Side chains at a minibinder's interface with a Peptidase M15A domain protein

A phenylalanine on a surface loop is the landmark of this binding site, its aromatic ring lying close to two acidic aspartates. The target is a Peptidase M15A C-terminal domain-containing protein from Halodesulfovibrio, and the binder is a helical protein of 63 residues.

Target sequence: MRNLTGYRTDHFALYELLPKYQYSVLSKATGWGLFDPRMLWTLDRLQERFGTATMNDWYWNGRNQFRGWRPFDCPVGADLSSHKFGRAGDIIFKKYPAEEVRVHILENPDDEAYQYITCIEMNVSWFHFDTRNHNTANGLLKIYP

Starting binder: MIIKKIKEFYKSPKYSPEKKVDLVLALSDPILKMENIAFQENGGLTEEQEEALEKVLDKFEKK

Modelled complex:
Amino acid sequence: MRNLTGYRTDHFALYELLPKYQYSVLSKATGWGLFDPRMLWTLDRLQERFGTATMNDWYWNGRNQFRGWRPFDCPVGADLSSHKFGRAGDIIFKKYPAEEVRVHILENPDDEAYQYITCIEMNVSWFHFDTRNHNTANGLLKIYP
Amino acid sequence: MIIKKIKEFYKSPKYSPEKKVDLVLALSDPILKMENIAFQENGGLTEEQEEALEKVLDKFEKK
């Protein structure tokens, strides 16, 4: 087990992880503190494995603000989504469809890069993972939205 | 019931953005310690889980 205290992503800027409003009103330290360090560490491993990836793009005038952290009154997703606790990421990889990423993770359950992933979403065009409290002795949790 | 209360707290202009972050952190510990909360994404909490969250929110609001 590595010590991930205070981990900040190398491959994603904070504005790629927060909605526009929270990025603008919170200090950077508070913004990073909203996330599970294991989720952040995993983001970097996924980018290193699968290459160029996008999450939020509002900083470049895109439409996406809720692929990382979500406020509790967010209109997108479940009422108690793992995103609202900084434990989930929704990712589009440039080189690989989400299904190929899912298949690689499912076929390689002992890969160190995936050690903190406890849940993925199936059958959607993006790759969703999270680090929720789930016993993975019988495999990670699959959610069909 | 507790989900509606959390959303109402979060929408309220009475609380600063920092206070709203404090609520997120206060709720995170009991939710994340609840084993097999796969049904969080399915929208269902047991009555015991709802009571635990209600207690956290009540203590938080009284301050």

Every structure and outcome here is computed rather than measured, with effects judged by comparing how the predicted interfaces score.

The binder's first helix lies against that phenylalanine, the target's Phe72, and the nearby Asp73 and Asp79. Its second helix runs from the target's Val25 and Leu34, past Phe85, toward Arg87 and Asn133. Mutations are always in the binder, and each candidate is built on and compared with the baseline, the best design so far.

1. Q: What happens on changing Leu32 to Ala and Phe39 to Tyr, both in the second helix? A: The candidate scores above the start and becomes the baseline. Leu32 rests against the target's Arg87 and makes a backbone hydrogen bond to Asn133, whereas alanine only grazes them. Neither ring at position 39 keeps a steady hold on the target, so the contacts do not explain the gain.

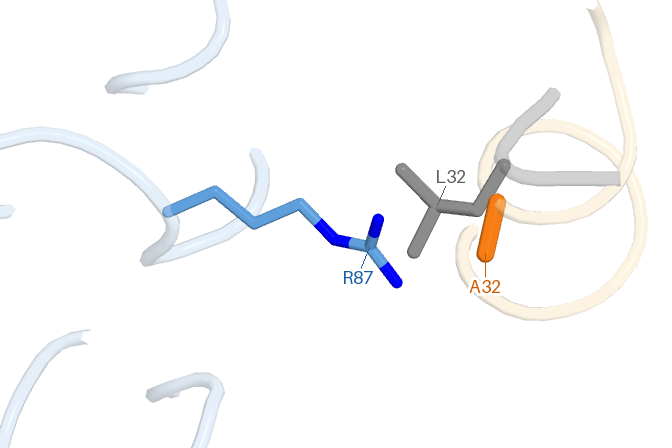
Leu32 to Ala beside the target's Arg87, with the old side chain in gray, the new one in orange and target residues in blue. Throughout, dashed lines are the polar contacts of just the one model drawn; the text goes by what most predictions agree on, which may be fewer bonds.

2. Q: How do Tyr10 to Ile, Pro17 to Trp and Ala32 to Glu fare together? A: They are predicted to be harmless but no help, and the baseline stays. Ile10 keeps the target's Phe72 and Asp73 but gives up Trp69 and Pro71. Trp17 reaches beyond the target's Val25 to Tyr21, Gln22 and Trp69, while Glu32 forms salt bridges with its Arg38 and Arg87. Gains and losses may cancel, or the added contacts may be worth little.

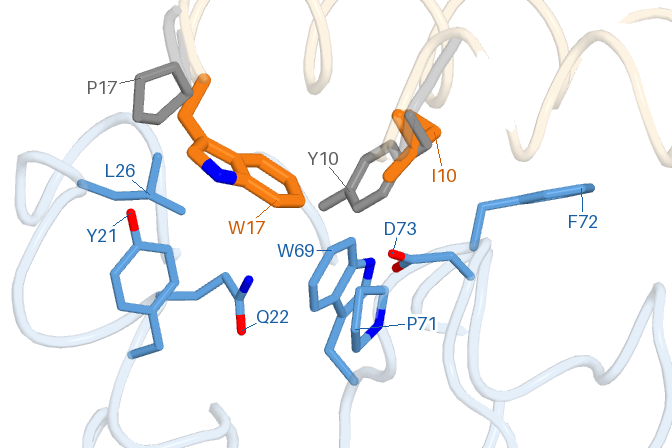
Pro17 to Trp and Tyr10 to Ile, with target residues including Tyr21, Trp69 and Phe72.

3. Q: What about Pro17 to Ile with Asn36 to Gln? A: This pair scores below the baseline. Isoleucine meets the target's Val25 just as proline does. Asn36, however, shares a backbone-to-backbone hydrogen bond with the target's Asn133, and the longer glutamine merely brushes Leu80 and Arg132. That lost bond may matter, as may the loss of a rigid proline near the start of the second helix.

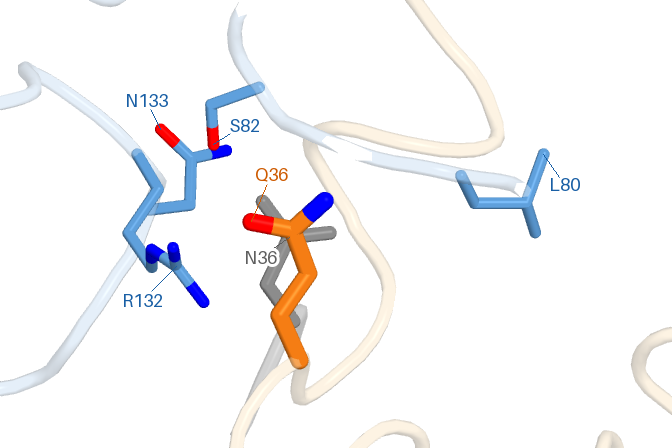
Asn36 to Gln among the target's Leu80, Ser82, Arg132 and Asn133.

4. Q: What follows from Ile3 to Met and Val24 to Met, one in each helix? A: The combination is predicted to be very harmful. In the baseline, Ile3 lies against the target's Asp79 and Leu80, and Val24 against its Leu34 and Phe72. The candidate cannot be placed reliably, so its contacts are unknown. Long, flexible methionines may fit poorly where compact, branched side chains sit.

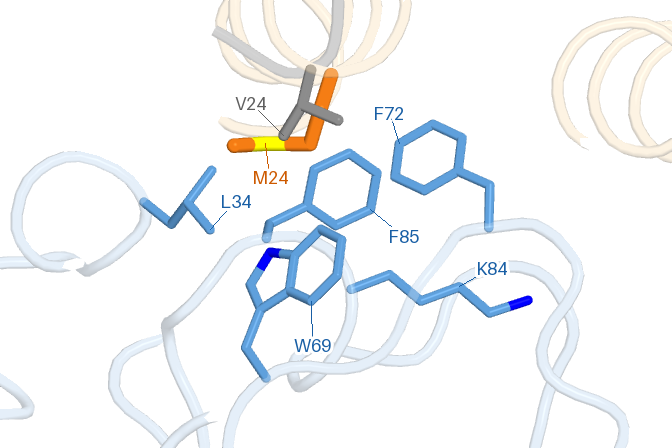
Val24 to Met, with the target's Leu34, Trp69, Phe72, Lys84 and Phe85.

5. Q: Does Ile31 to Val, on its own, change anything? A: It scores about level with the baseline and is not adopted. Both side chains reach from the second helix to the target's Phe85, which suggests that isoleucine's extra carbon is dispensable against this ring.

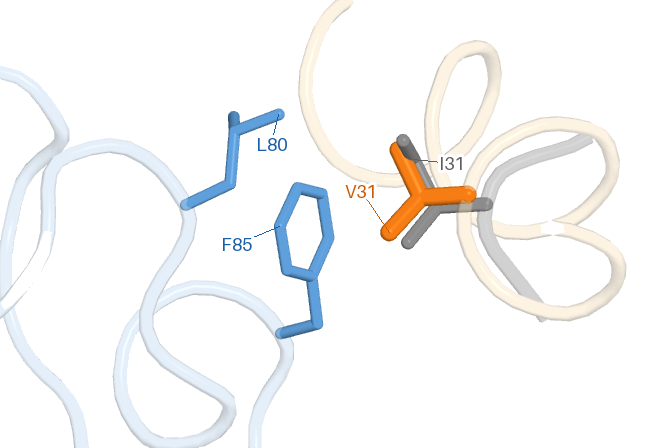
Ile31 to Val next to the target's Leu80 and Phe85.

6. Q: What is the effect of Lys33 to Thr with Glu35 to His? A: The candidate falls far below the baseline. Beforehand, Lys33 makes a backbone hydrogen bond to the target's Asn133, and Glu35 bonds to the backbone of its Asn135. Afterward, no trustworthy arrangement emerges. Histidine may not replace the carboxylate as a hydrogen bond acceptor, and threonine may weaken the helix.

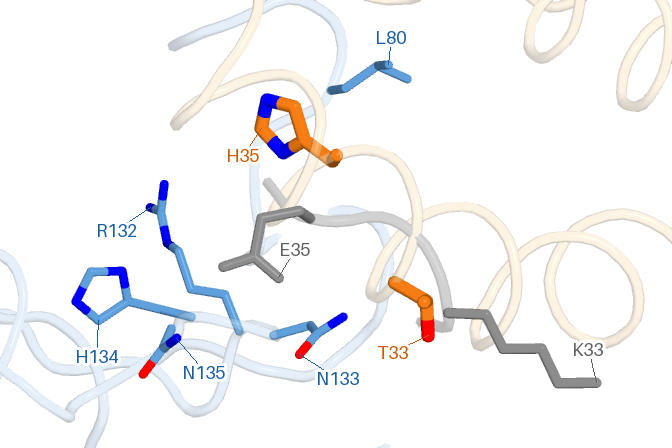
Glu35 to His and Lys33 to Thr, laid onto the baseline's pose near the target's Asn133, His134 and Asn135.

7. Q: How does the second helix take two charge reversals, Glu18 to Lys and Glu35 to Lys? A: Together they are predicted to be harmful. Glu18 hardly reaches the target's Val25, while Glu35 has its hydrogen bond to the target's Asn135 backbone. A lysine side chain cannot accept such a bond, which is one possible cause, although this candidate's placement is too uncertain to tell.

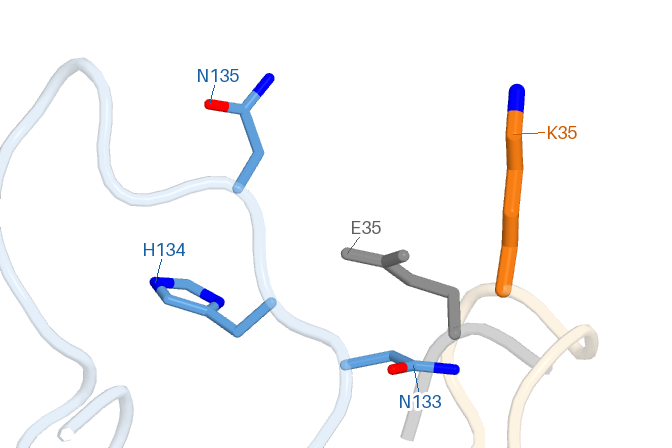
Glu35 to Lys beside the target's Asn133, His134 and Asn135.

8. Q: Where do Tyr10 to Met, Val21 to Lys and Ile37 to Glu leave the design? A: It scores far below the baseline, with no dependable position on the target. In the baseline, Tyr10 covers the target's Trp69, Pro71, Phe72 and Asp73, Val21 nestles among its Leu26, Thr30 and Leu34, and Ile37 has no lasting partner. Placing lysine's charge in the largely nonpolar patch around position 21 is a plausible cause.

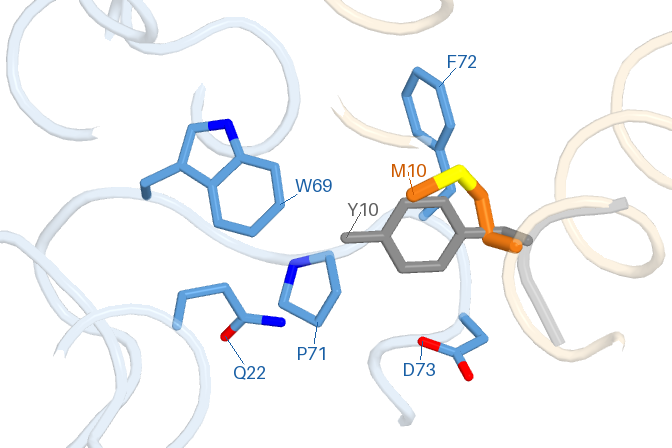
Tyr10 to Met, overlaid on the baseline's pose by the target's Trp69, Pro71, Phe72 and Asp73.

9. Q: What comes of Ile3 to Arg and Lys11 to His in the first helix? A: The prediction is that they are very harmful. Ile3 normally touches the target's Asp79 and Leu80, and Lys11 its Asp73, but the new contacts cannot be read with confidence. Arginine may suit the nonpolar leucine poorly, and histidine, being mostly neutral, offers less attraction to an aspartate than lysine does.

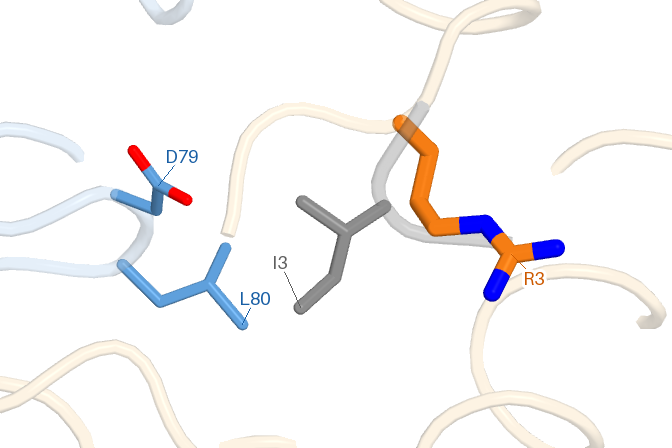
Ile3 to Arg, with the target's Asp79 and Leu80.

10. Q: How do Tyr10 to Met, Lys11 to Arg and Ile31 to Val fare? A: They are predicted to be helpful, and all three enter the baseline. Met10 keeps the target's Phe72 and Asp73 while releasing Trp69 and Pro71, and Val31 stays on its Phe85. Arg11 adds a salt bridge to the target's Asp73, which lysine only leans on. Elsewhere, binder Leu25 gains the target's Leu34, as binder Val24 and Leu27 leave its Phe72. The salt bridge is an appealing explanation, but no candidate tests it alone.

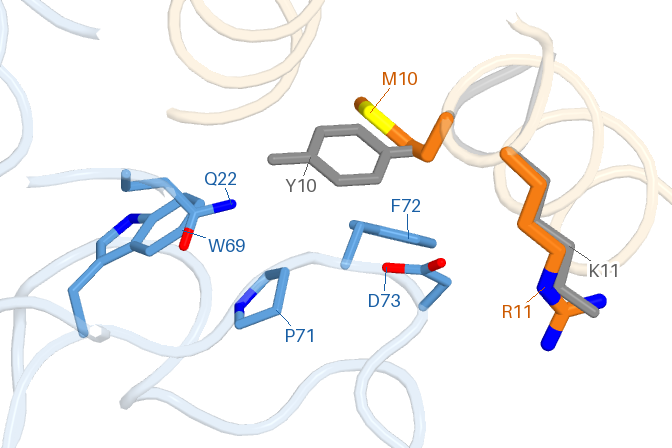
Tyr10 to Met and Lys11 to Arg, with target residues including Trp69, Phe72 and Asp73.

11. Q: What does Ala32 to Tyr do by itself? A: It scores above the baseline and is carried forward. Where alanine scarcely reaches the target, tyrosine lies against its Arg87, Arg132 and Asn133 and makes a backbone hydrogen bond to Asn133, although binder Leu45 loses the target's Leu80. Here the credit belongs to one mutation, probably because an aromatic ring with a polar tip sits well against arginines.

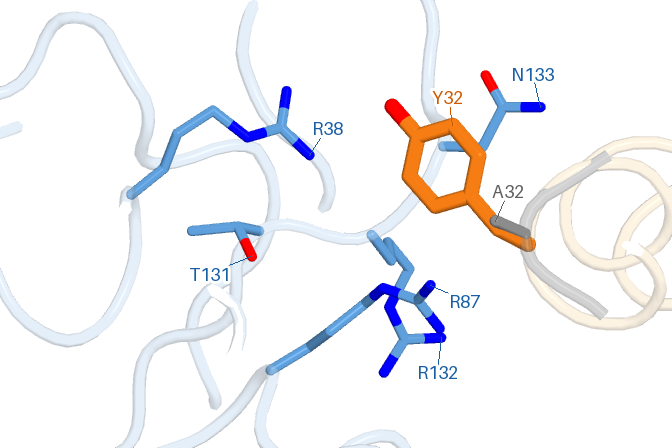
Ala32 to Tyr among the target's Arg38, Arg87, Thr131, Arg132 and Asn133.

12. Q: And Lys7 to Glu with Val24 to Trp? A: This candidate scores below the baseline. Lys7 forms a salt bridge with the target's Asp79, and glutamate puts a like charge there instead. Trp24 keeps the target's Phe85 and adds Leu34, Trp69 and a hydrogen bond to the Lys84 backbone. Yet the binder shifts, losing its Arg11 salt bridge and its Leu25 contact. Repulsion, crowding or both may outweigh the new packing.

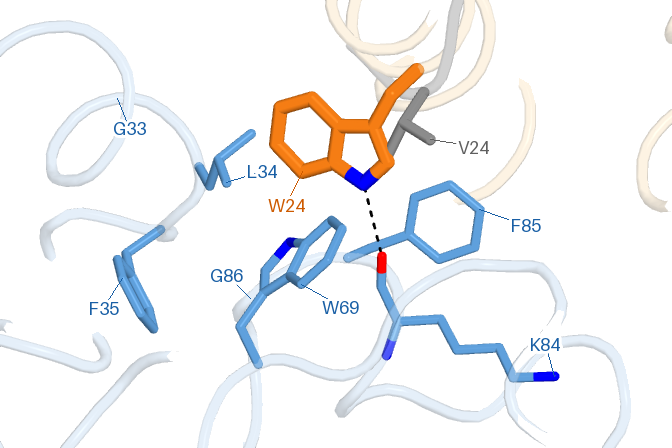
Val24 to Trp, with target residues including Leu34, Trp69, Lys84 and Phe85.

13. Q: What results from Ser28 to Asp, Val31 to Leu and Asn36 to Asp? A: The trio is predicted to be very harmful. Asp28 trades serine's hydrogen bonds with the target's Arg87 for a salt bridge and touches Phe85. Leu31 adds the target's Leu80, and Asp36 gains a backbone hydrogen bond with its Asn133. Binder Leu45 regains its contact while Leu25 loses its own. These mostly favorable-looking changes do not account for so large a drop.

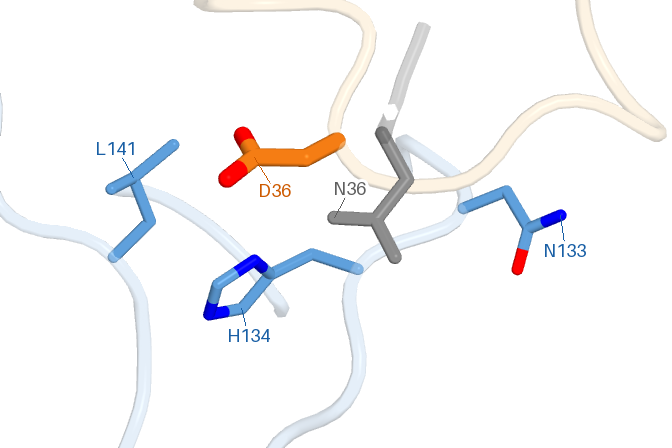
Asn36 to Asp near the target's Asn133, His134 and Leu141.

14. Q: How does the design respond to Lys7 to Tyr, Met10 to Arg and Leu27 to Asn? A: It lands far below the baseline, and its position on the target is unresolved. Lys7 and Met10 both lie on the target's Phe72 and Asp73, while Leu27 skims its Phe72 and Phe85. The mutations remove the charge that pairs with the target's Asp79 and make two nonpolar positions polar, and either change could be costly.

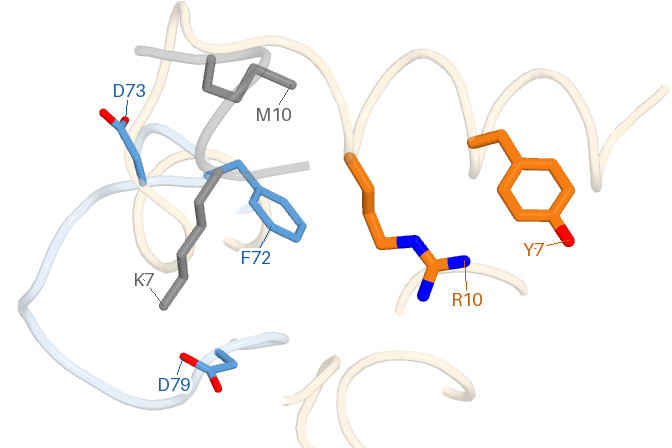
Lys7 to Tyr and Met10 to Arg, laid onto the baseline's pose beside the target's Phe72, Asp73 and Asp79.

15. Q: What about Ile3 to Leu with Val21 to Tyr? A: The pair scores far below the baseline. Leu3 keeps the target's Asp79 and Leu80 but loses Phe72. Tyr21 leaves the target's Thr30, reaches Trp69 and hydrogen bonds to Gln22. Other contacts rearrange: binder Val24 and Leu27 move onto the target's Phe72 as binder Lys7 comes off it. The ring may be too bulky for valine's niche, displacing both helices.

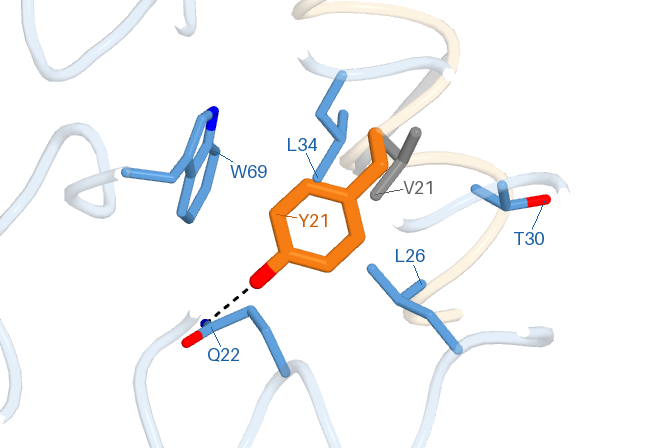
Val21 to Tyr among the target's Gln22, Leu26, Thr30, Leu34 and Trp69.

16. Q: What is the effect of Ile6 to Ser and Glu35 to Asp? A: They are predicted to be strongly harmful. Ser6 still meets the target's Phe72, but binder Ile3 and Lys7 lose that ring, and new contacts from the second helix do not compensate. Glu35 only grazes the target's Asn133 in this baseline, and aspartate holds nothing steadily. Small, polar serine probably covers the phenylalanine poorly, though position 35 may contribute.

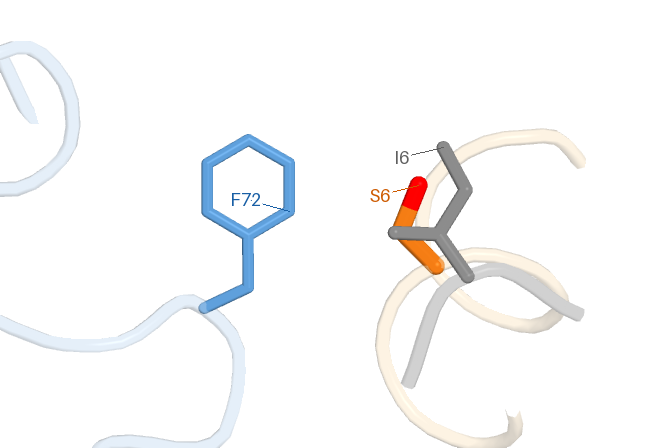
Ile6 to Ser beside the target's Phe72.

17. Q: How does Ile3 to Val fare alone? A: It is predicted to be harmless, with no clear gain, so the baseline keeps isoleucine. Valine touches the same target residues, Phe72, Asp79 and Leu80, and binder Leu45 returns to Leu80. Valine and isoleucine both branch next to the backbone, a shape that may suit this spot.

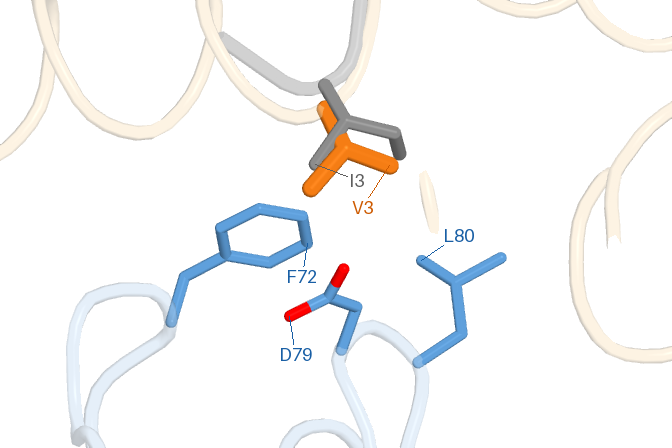
Ile3 to Val, with the target's Phe72, Asp79 and Leu80.

The best design overall is candidate 11, which scores far above the start and has a confidently predicted interface. Relative to the start, it carries Tyr10 to Met, Lys11 to Arg, Ile31 to Val, Leu32 to Tyr and Phe39 to Tyr.

Final binder: MIIKKIKEFMRSPKYSPEKKVDLVLALSDPVYKMENIAYQENGGLTEEQEEALEKVLDKFEKK

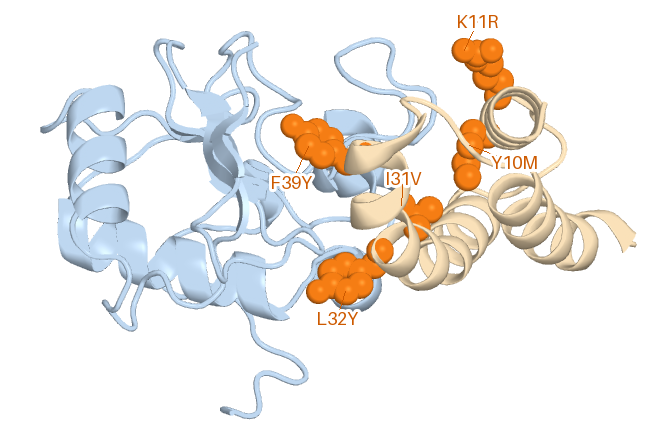
The whole final complex, with the target in pale blue, the binder in pale orange and side chains that differ from the start as orange spheres.

What, then, does this target want? In the binder's first helix, the predictions favor nonpolar cover for the target's Phe72: isoleucine or valine at position 3, isoleucine at 6 and methionine at 10. Alongside these, binder Lys7 and Arg11 pair with the target's Asp79 and Asp73. In the second helix, they favor modest nonpolar side chains, with Val21 and Leu25 on the target's Leu34, and Val24 and either valine or isoleucine at 31 on its Phe85. Binder Ser28 hydrogen bonds to the target's Arg87, and tyrosine at 32, the only gain traced to a single mutation, lies against the same arginine.

The predictions disfavor charge or bulk at binder position 21, larger side chains at 24, an acid facing the target's Asp79, polar replacements for the nonpolar residues around its Phe72, and substitutions for binder Glu35. Each of these cautions rests on mutations made in combination. Extra contacts alone are a poor guide, since several candidates add them and score no higher, or far lower.